How can a small protein cover a patch of oily side chains while accommodating the charged groups around it? This site on a bacterial alpha-ribazole phosphatase poses that problem to a 64-residue helical minibinder. All structures and binding outcomes here are computed predictions, not measurements.

Target sequence: MKTLYLVRHTRVNMPSGICYGSTDVELADTFEQELAILKSELKDIIFDRIYSSPLKRCASLAKSLDDNIVIDNRIREFDFGQWERKTWIDIYDLDEGKRWFDDYKNVCTPQGESLQMVLERVKEFIASLPNDFNNILIVTHAGIVRAFMILLDGISIEKAFETPIDYGRVVRIEIN

Starting binder: MTYEELYKKVKESKNAKEAADILAEAYGKREYASRVGKKFIEPLNKGDDKKLDFLLKFFILMSQ

Modelled complex:
């Protein structure tokens, strides 16, 4: 039995409603308080491996939890391409934005990723996990936590996109 | 307030202003809530429940 502990990074230094995935945003000033809460939640777990997204908001958090982390590019956030740093409301005003909101399961963002591309790289990451690891910490992003839930918990894509994943939240998934 | 309670109140709202007041009370960002109300709720509230539900979840639950 293997247990995955998925952590969404803590709050970032960005206004609400801004699209960012590959944009390498910084952590917010609340980091130390959020880190303390997360450490308390994880204190009794011995992890065989700690993986982190390469993006600063994840890597900085992961390094604060342990010196021995593994960076893995496959668990980085959605790359929204040309939409990066735009407001989501302004994106919805674009013709291509409307198409994506009507069919986000299939539509690739301009010069970005589709959901299917993200699911594939997360699936490859899961397949690469050693069989003898029991407890694995994965410091990643809300979109990637949702990808794990789709792939491992059998929830529909629609349900996953409706599920809030708060900053610093730990999601636990058991695989046999 | 649960999302289900929020959705019901939004469905019962009579215009974008009332919807924005409901959203602002729940999430605090009045200017953002006003844009969400005008952009999505007013045009969709009358017949596209599936699309309205998705857009509300996206813009309210995921944009915070």
């Amino acid at each position: 039995m293997k247990t995955l502990y998925l952590v969404r990074h803590t709050r970032v230094n960005m206004p609400s409603g801004i699209c960012y995935g590959s944009t390498d945003v910084e952590l917010a000033d609340t980091f130390e308080q959020e880190l303390a809460i997360l450490k308390s939640e994880l204190k009794d777990i011995i992890f065989d491996r700690i993986y982190s997204s390469p993006l600063k908001r994840c890597a900085s958090l992961a390094k604060s939890l342990d010196d021995n982390i593994v960076i893995d590019n496959r668990i980085r956030e959605f790359d929204f391409g040309q939409w990066e740093r735009k407001t989501w409301i302004d994106i919805y005003d674009l013709d291509e934005g409307k198409r994506w909101f009507d069919d986000y399961k299939n539509v690739c963002t301009p010069q970005g990723e589709s959901l299917q591309m993200v699911l594939e790289r997360v699936k490859e990451f899961i397949a690469s996990l050693p069989n003898d690891f029991n407890n694995i910490l994965i410091v990643t992003h809300a979109g990637i936590v949702r990808a794990f839930m789709i792939l491992l918990d059998g929830i529909s894509i629609e349900k996953a996109f409706e599920t809030p994943i708060d900053y610093g939240r730990v999601v636990r998934i058991e695989i046999n | 307030m649960t999302y289900e309670e929020l959705y019901k109140k939004v469905k019962e709202s009579k215009n974008a202003k009332e919807a924005a007041d409901i959203l602002a009370e729940a999430y605090g960002k009045r200017e953002y809530a006003s844009r969400v109300g005008k952009k999505f709720i007013e045009p969709l509230n009358k017949g596209d429940d599936k699309k309205l539900d998705f857009l509300l979840k996206f813009f309210i639950l995921m944009s915070q």

Initially, the binder's helix 4 lays Phe54, Phe58 and Phe59 against the target's Trp88, Ile89, Trp100 and Phe101, while helix 3 meets the target's Ile89 and Tyr92. Each candidate carries substitutions in the template, the best binder so far, and is compared with it. Residues numbered above 64 always belong to the target, and lower numbers belong to the binder unless stated otherwise.

## Candidate 1

Problem: Would E31G+K39Y+M62Q bind more weakly than the template, or more strongly?

Solution: More strongly, the prediction says, making this the new template. Met62 packs against the target's Arg146 and Phe161, whereas Gln62 hydrogen-bonds to Arg146 and, through backbone, to the target's Arg8. An amide plausibly suits this polar spot. Position 39 trades Tyr92 packing and an Asp93 salt bridge for contact with Ile89, and position 31 stays unengaged. The binder also shifts, so credit cannot be assigned.

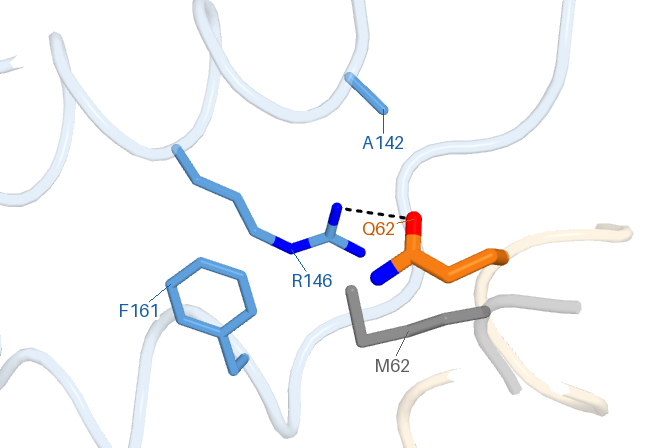
M62Q near the target's Ala142, Arg146 and Phe161, with the old side chain gray, the new one orange and target residues blue. Each close-up shows one of several predicted models, with close polar atoms joined by dashes; some don't hold up in repeat predictions, and the text doesn't count them.

## Candidate 2

Problem: Is E42K+F59L worse at binding than the template?

Solution: Yes, it is predicted to be worse, and the template stays. Phe59 touches the target's Gly17 and Ile89, while the smaller leucine reaches only Ile89. Lys57 swaps Phe101 for Phe161, and Phe58 loses a backbone hydrogen bond to Trp88. Position 42 has no steady partner either way, but its charge reversal cannot be ruled out.

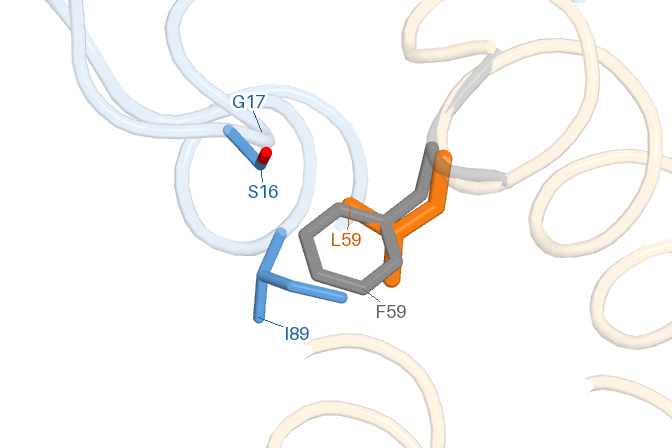
F59L beside the target's Ser16, Gly17 and Ile89.

## Candidate 3

Problem: Does G28K+D53Y+L61V retain less affinity than the template?

Solution: Yes, far less in the prediction, with no reliable placement on the target. In the template, Asp53 rests on Phe101 and Leu61 on Glu162. Gly28 sits in a loop without a steady target contact, but glycine permits backbone angles that lysine resists. Any of these changes could be responsible.

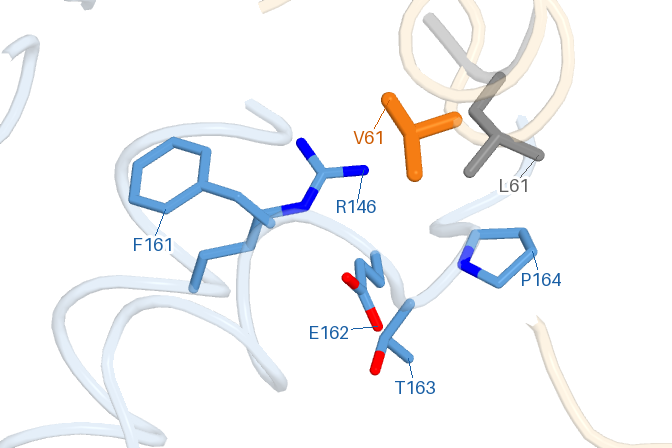
L61V near the target's Arg146, Phe161, Glu162 and Pro164.

## Candidate 4

Problem: Would Y32L+L61V compromise the binder's hold?

Solution: Unlikely; the modelled hold stays about the same, and the template is kept. Neither residue at helix 3 position 32 steadily touches the target. Position 61 moves from Glu162 to Pro164, a reasonable nonpolar partner for valine, while Phe58 loses its backbone bond to Trp88. L61V alone therefore probably does not explain candidate 3.

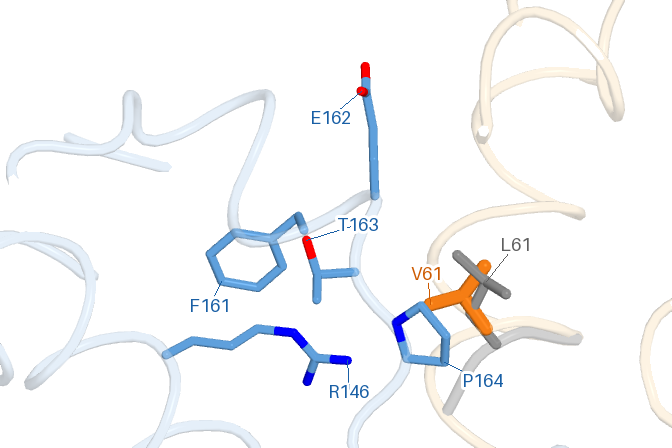
L61V beside the target's Glu162, Thr163 and Pro164.

## Candidate 5

Problem: How does Y32L+S34K+K51R affect the thermodynamic favourability of binding?

Solution: It is predicted to fall sharply, leaving no dependable bound arrangement. The template's Lys51 lies against Tyr92 and pairs with Asp93; arginine keeps the charge but has a broader tip. Ser34 has no steady target partner. Since candidate 4 tolerates Y32L, suspicion falls on S34K, K51R or the combination.

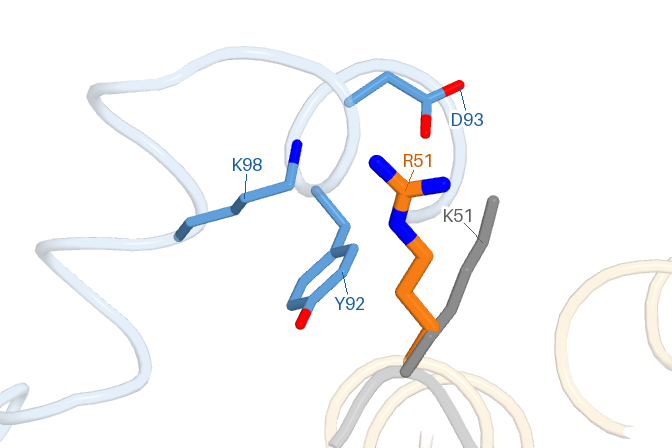
K51R, laid onto the template's pose, near the target's Tyr92, Asp93 and Lys98.

## Candidate 6

Problem: Is S13A+F59L+L61V worth synthesizing for tighter binding?

Solution: Likely yes: predicted binding improves, and this becomes the template. Val61 leaves Glu162 for the target's Thr163 and Pro164, and Leu59 keeps Ile89 while releasing the target's Gly17. Lys57 gains Phe161 and Gln64 gains Pro164, although the backbone bonds to the target's Trp88 and Arg8 disappear. Loop position 13 remains unengaged. F59L and L61V each appear earlier without a gain, so their context seems to matter.

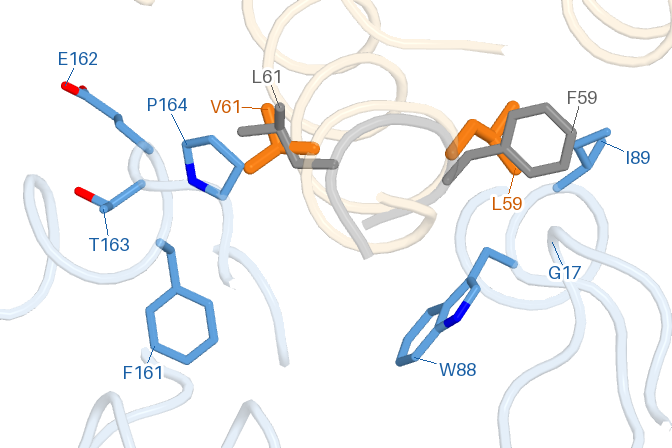
L61V and F59L with the target's Gly17, Ile89, Glu162, Thr163 and Pro164.

## Candidate 7

Problem: Would Y27A+F54Y+L59K bind more weakly or more strongly?

Solution: Much more weakly, by prediction; the binder finds no convincing seat. Alanine removes the helix 2 ring that covers Pro164. F54Y adds a hydroxyl where Phe54 meets Trp88, Tyr92 and Phe101, and L59K puts a charge where leucine meets Ile89. Each could disturb nonpolar packing.

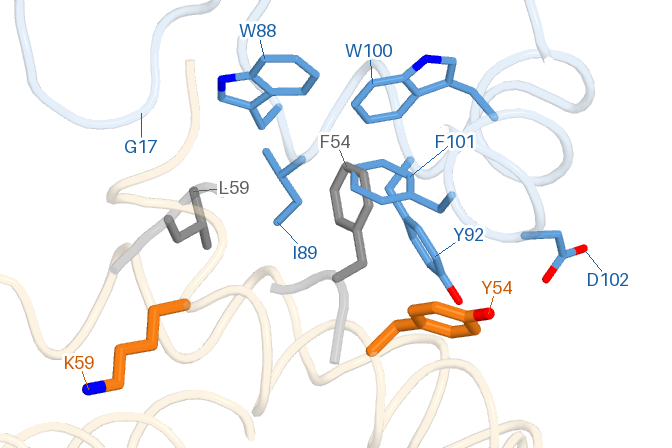
F54Y and L59K near the target's Trp88, Ile89, Tyr92 and Phe101.

## Candidate 8

Problem: Is G28K+Y32L worse at binding than the template?

Solution: Yes, far worse in the model, and it docks differently. Tyr32 touches the target's Ser16 in the current template, whereas Leu32 has no steady partner. Position 28 has none before or after. G28K also appears in candidate 3, suggesting that the loop needs glycine, though Tyr32 may now matter too.

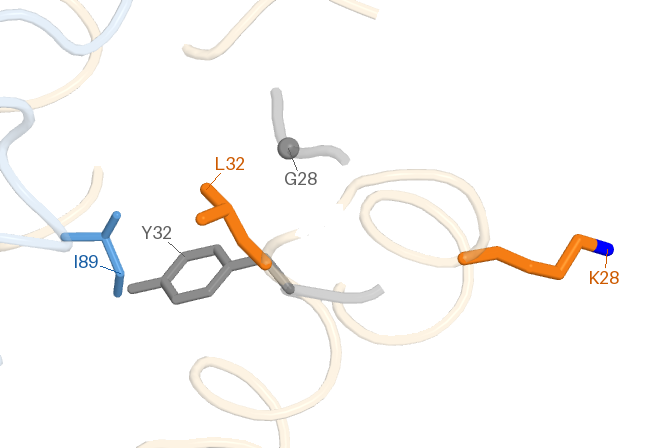
Y32L and G28K, with the old binder laid onto the new pose, and the target's Ile89.

## Candidate 9

Problem: Does K51I+F58T retain less affinity than the template?

Solution: Yes, predicted affinity drops steeply, and the complex is poorly defined. Phe58 nestles among the target's Trp88, Trp100, Phe101 and Phe161, a space that small, polar threonine probably cannot fill. Ile51 also cannot reproduce the lysine's salt bridge to Asp93.

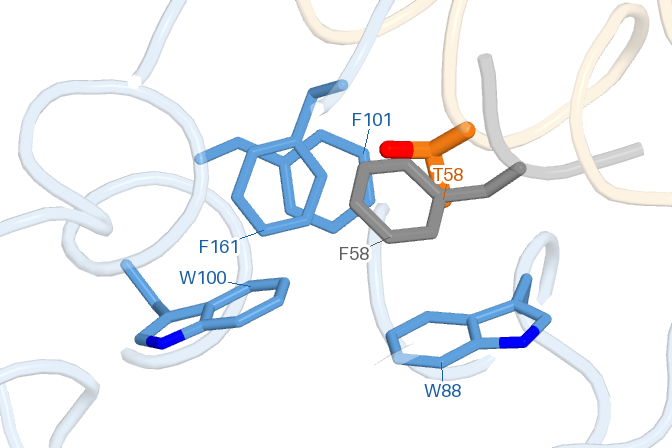
F58T among the target's Trp88, Trp100, Phe101 and Phe161.

## Candidate 10

Problem: Would K57V+L59F compromise the binder's hold?

Solution: Yes, severely in the prediction, which yields no trustworthy docking. Lys57 lays its long chain against Phe101 and Phe161 and pairs with Glu158. Valine lacks both the reach and the charge. Phenylalanine at the Ile89 contact is present in earlier templates, so K57V is the likelier cause, though this is not isolated.

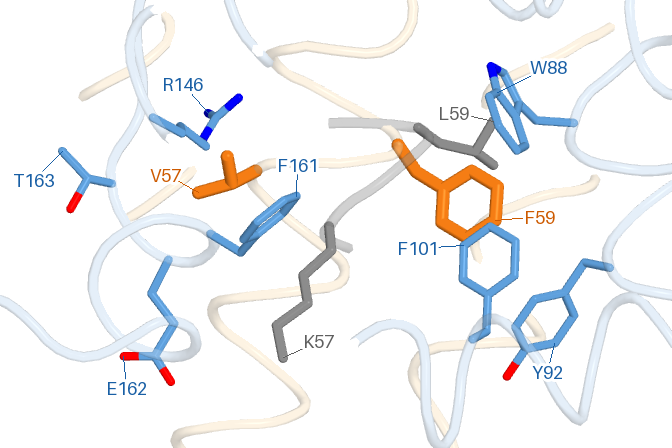
K57V and L59F near the target's Trp88, Phe101, Phe161 and Glu162.

## Candidate 11

Problem: How does Y3W+F58Y+Q64K affect the favourability of binding?

Solution: Computed favourability plunges, and the binder's position becomes uncertain. Tyr58 would bring a hydroxyl into the target's aromatic cluster, possibly without a hydrogen-bond partner. The other substitutions enlarge the helix 1 residue on Glu162 and add charge to the terminal residue on Pro164, so they may contribute.

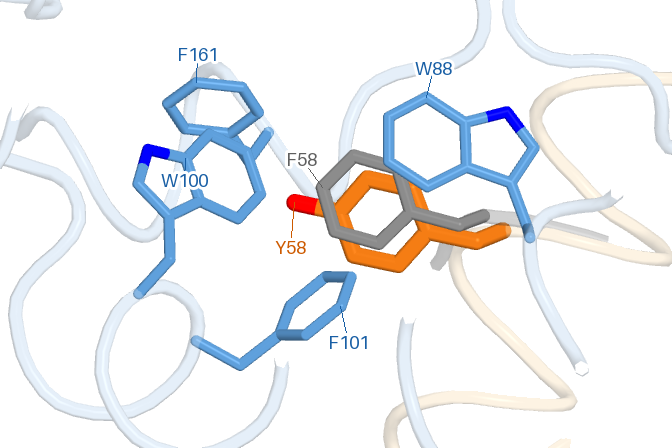
F58Y among the target's Trp88, Trp100, Phe101 and Phe161.

## Candidate 12

Problem: Is K50R+V61M worth synthesizing for tighter binding?

Solution: No, it is expected to bind far worse, with no clear bound arrangement. Lys50 lies on Phe101 and pairs with Asp102, while Val61 fits against Thr163 and Pro164. Both replacements preserve the general chemistry, so shape may be the issue, but the contacts do not explain so large a loss.

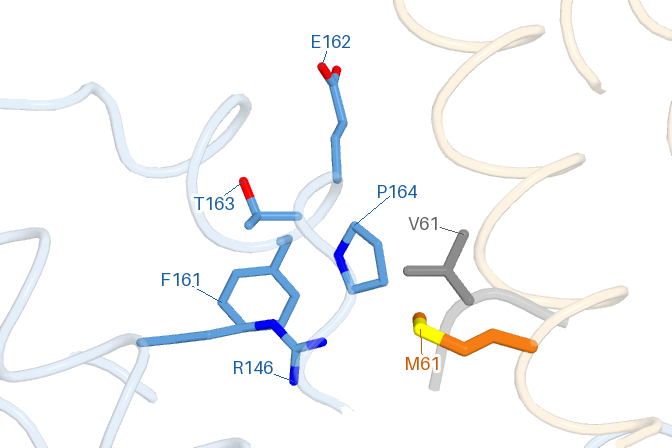
V61M beside the target's Phe161, Thr163 and Pro164.

## Candidate 13

Problem: Would Y3M+L59F+Q62M bind more weakly or more strongly?

Solution: Far more weakly, according to the model, which cannot place it reliably. Methionine cannot make Gln62's hydrogen bond to Arg146, and Y3M removes the ring against Glu162. L59F again adds bulk beside Ile89. Positions 59 and 62 both return to their starting residues, which may fit poorly in this altered binder.

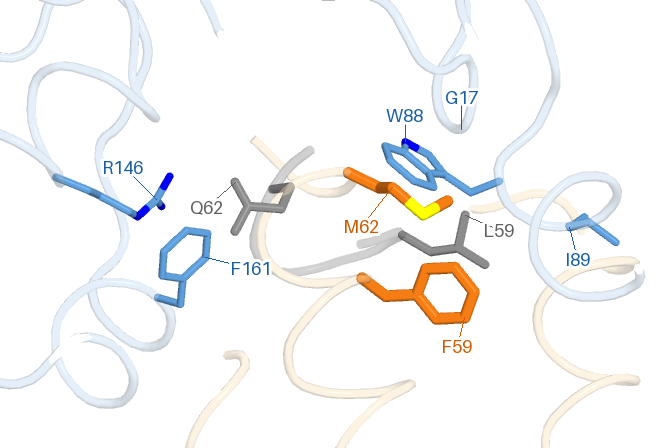
L59F and Q62M near the target's Gly17, Ile89, Arg146 and Phe161.

## Candidate 14

Problem: Is Y3F+L59N worse at binding than the template?

Solution: Yes, much worse by prediction, with no settled docking. Y3F removes only a hydroxyl from the residue on Glu162. L59N puts a polar amide where leucine meets Ile89, which looks the more disruptive change, although their effects are not separated.

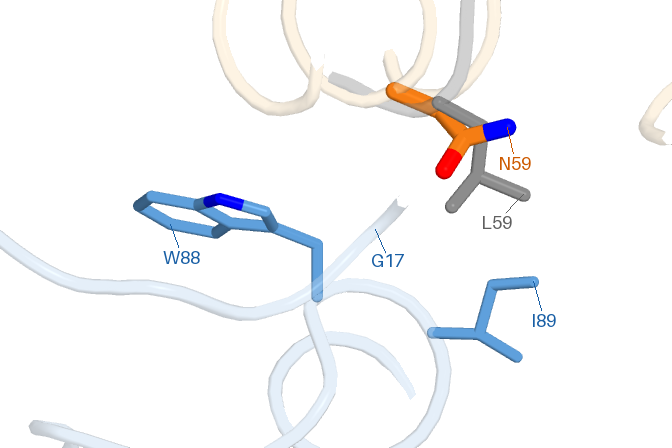
L59N beside the target's Gly17, Trp88 and Ile89.

## Candidate 15

Problem: Does G31A+L59V retain less affinity than the template?

Solution: No, it is predicted to hold more and becomes the template. Val59 preserves the Ile89 contact with less bulk, and Tyr32 now also reaches the target's Gly17. Position 31 has no steady target contact, but alanine favours helices more than glycine does and may steady helix 3. Either substitution could supply the gain.

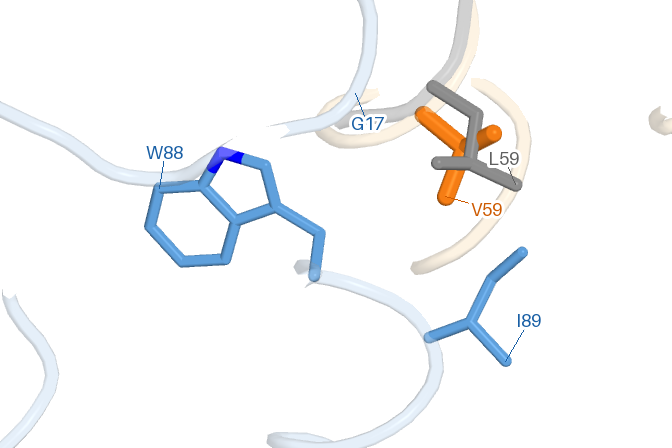
L59V beside the target's Gly17, Trp88 and Ile89.

## Candidate 16

Problem: Would K50M+D53L+F54I compromise the binder's hold?

Solution: Yes, the modelled hold weakens greatly, and no credible complex emerges. All these template residues touch Phe101. Met50 cannot pair with Asp102, Leu53 removes a charge, and Ile54 lacks the ring that also meets Trp88 and Tyr92. Aliphatic side chains alone seem insufficient here.

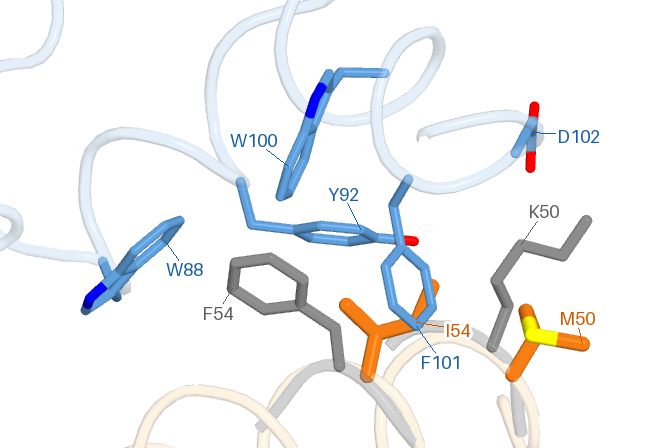
F54I and K50M, laid onto the template's pose, near the target's Trp88, Tyr92, Phe101 and Asp102.

## Candidate 17

Problem: How does Y39F+K57S+Q62E affect the favourability of binding?

Solution: It drops sharply in the prediction, leaving the placement unresolved. Serine is probably too short to replace Lys57 against Phe101 and Phe161, and Y39F removes a hydroxyl from the residue on Ile89. Glu62 could in principle pair with Arg146 in place of glutamine, but any such benefit fails to rescue this combination.

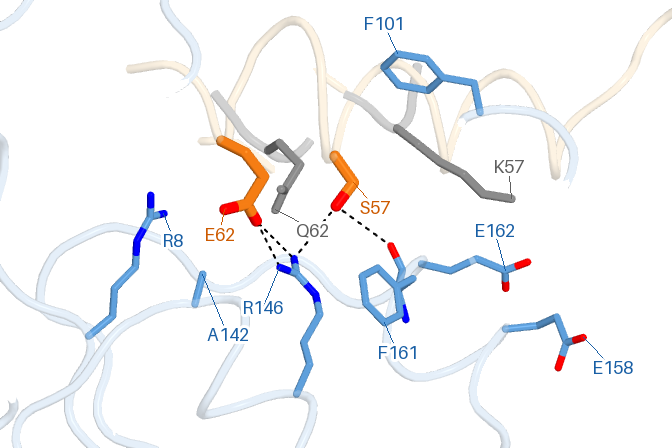
Q62E and K57S near the target's Phe101, Arg146, Glu158 and Phe161.

## Candidate 18

Problem: Is D53G+F54I+Q64A worth synthesizing for tighter binding?

Solution: No, predicted binding is far worse, without a dependable fit. Gly53 removes the side chain on Phe101 and may loosen helix 4, while Ala64 shortens the residue on Pro164. F54I recurs from candidate 16, supporting, without proving, a need for the aromatic ring.

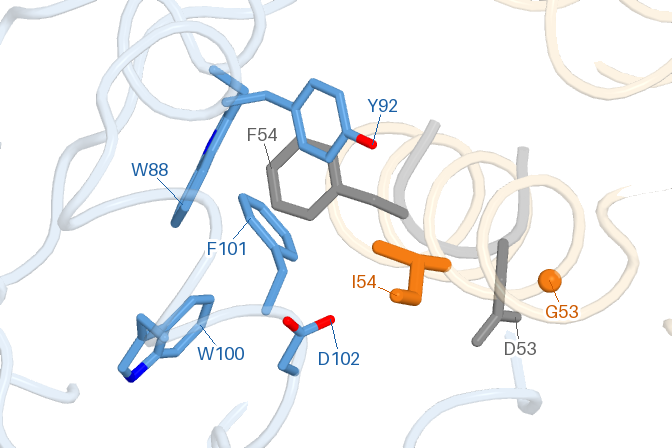
F54I and D53G near the target's Trp88, Tyr92 and Phe101.

## Candidate 19

Problem: Would Y39I+V59Y bind more weakly or more strongly?

Solution: More weakly, the model suggests, so the template stays. Both positions keep Ile89, and Tyr59 also reaches the target's Gly17. However, Tyr32 loses the target's Ser16 and Gly17, Lys50 leaves Phe101, and Glu42 approaches the like-charged Asp93. The larger ring may displace Tyr32, and new packing by Phe54 on Trp100 and Leu55 on Ile89 apparently does not compensate.

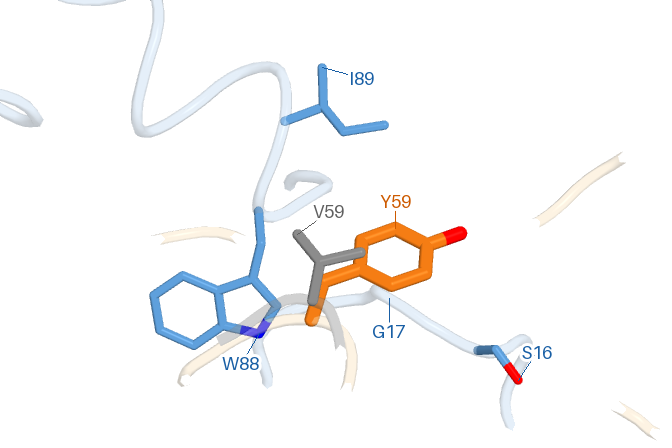
V59Y beside the target's Ser16, Gly17, Trp88 and Ile89.

## What the target wants

The best design is candidate 15, which differs from the start by S13A+E31A+K39Y+F59V+L61V+M62Q. It is predicted to bind far better than the start, with a confidently modelled interface.

Final binder: MTYEELYKKVKEAKNAKEAADILAEAYGKRAYASRVGKYFIEPLNKGDDKKLDFLLKFVIVQSQ

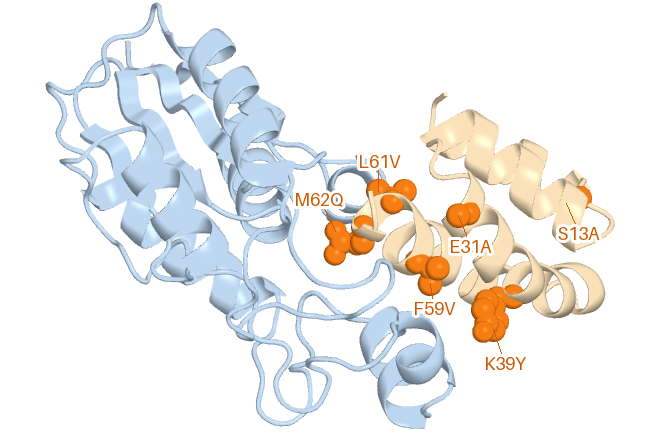
The final complex, with the target pale blue, the binder pale orange and side chains that differ from the start as orange spheres.

The predictions favour an interface carried by helix 4, with phenylalanines at 54 and 58 against the target's aromatic cluster of Trp88, Tyr92, Trp100, Phe101 and Phe161. Long lysines at 50, 51 and 57 flank them, packing on the rings, with Lys50 also pairing with Asp102. Compact nonpolar residues suit position 59 against Ile89 and position 61 against Thr163 and Pro164. Gln62 hydrogen-bonds to Arg146, and Ser63 to the backbone of the target's Gly17. Around the rim, tyrosines at 3, 27, 32 and 39 meet the target's Glu162, Pro164, Ser16 and Gly17, and Ile89, respectively.

The predictions disfavour shrinking or hydroxylating the central phenylalanines, shortening Lys57, placing polar or bulky residues at 59 in the later templates, and replacing loop Gly28 with lysine. Even lysine-to-arginine swaps at 50 and 51 appear only in candidates predicted to bind far worse. Because every candidate combines substitutions, these preferences remain inferences about individual positions.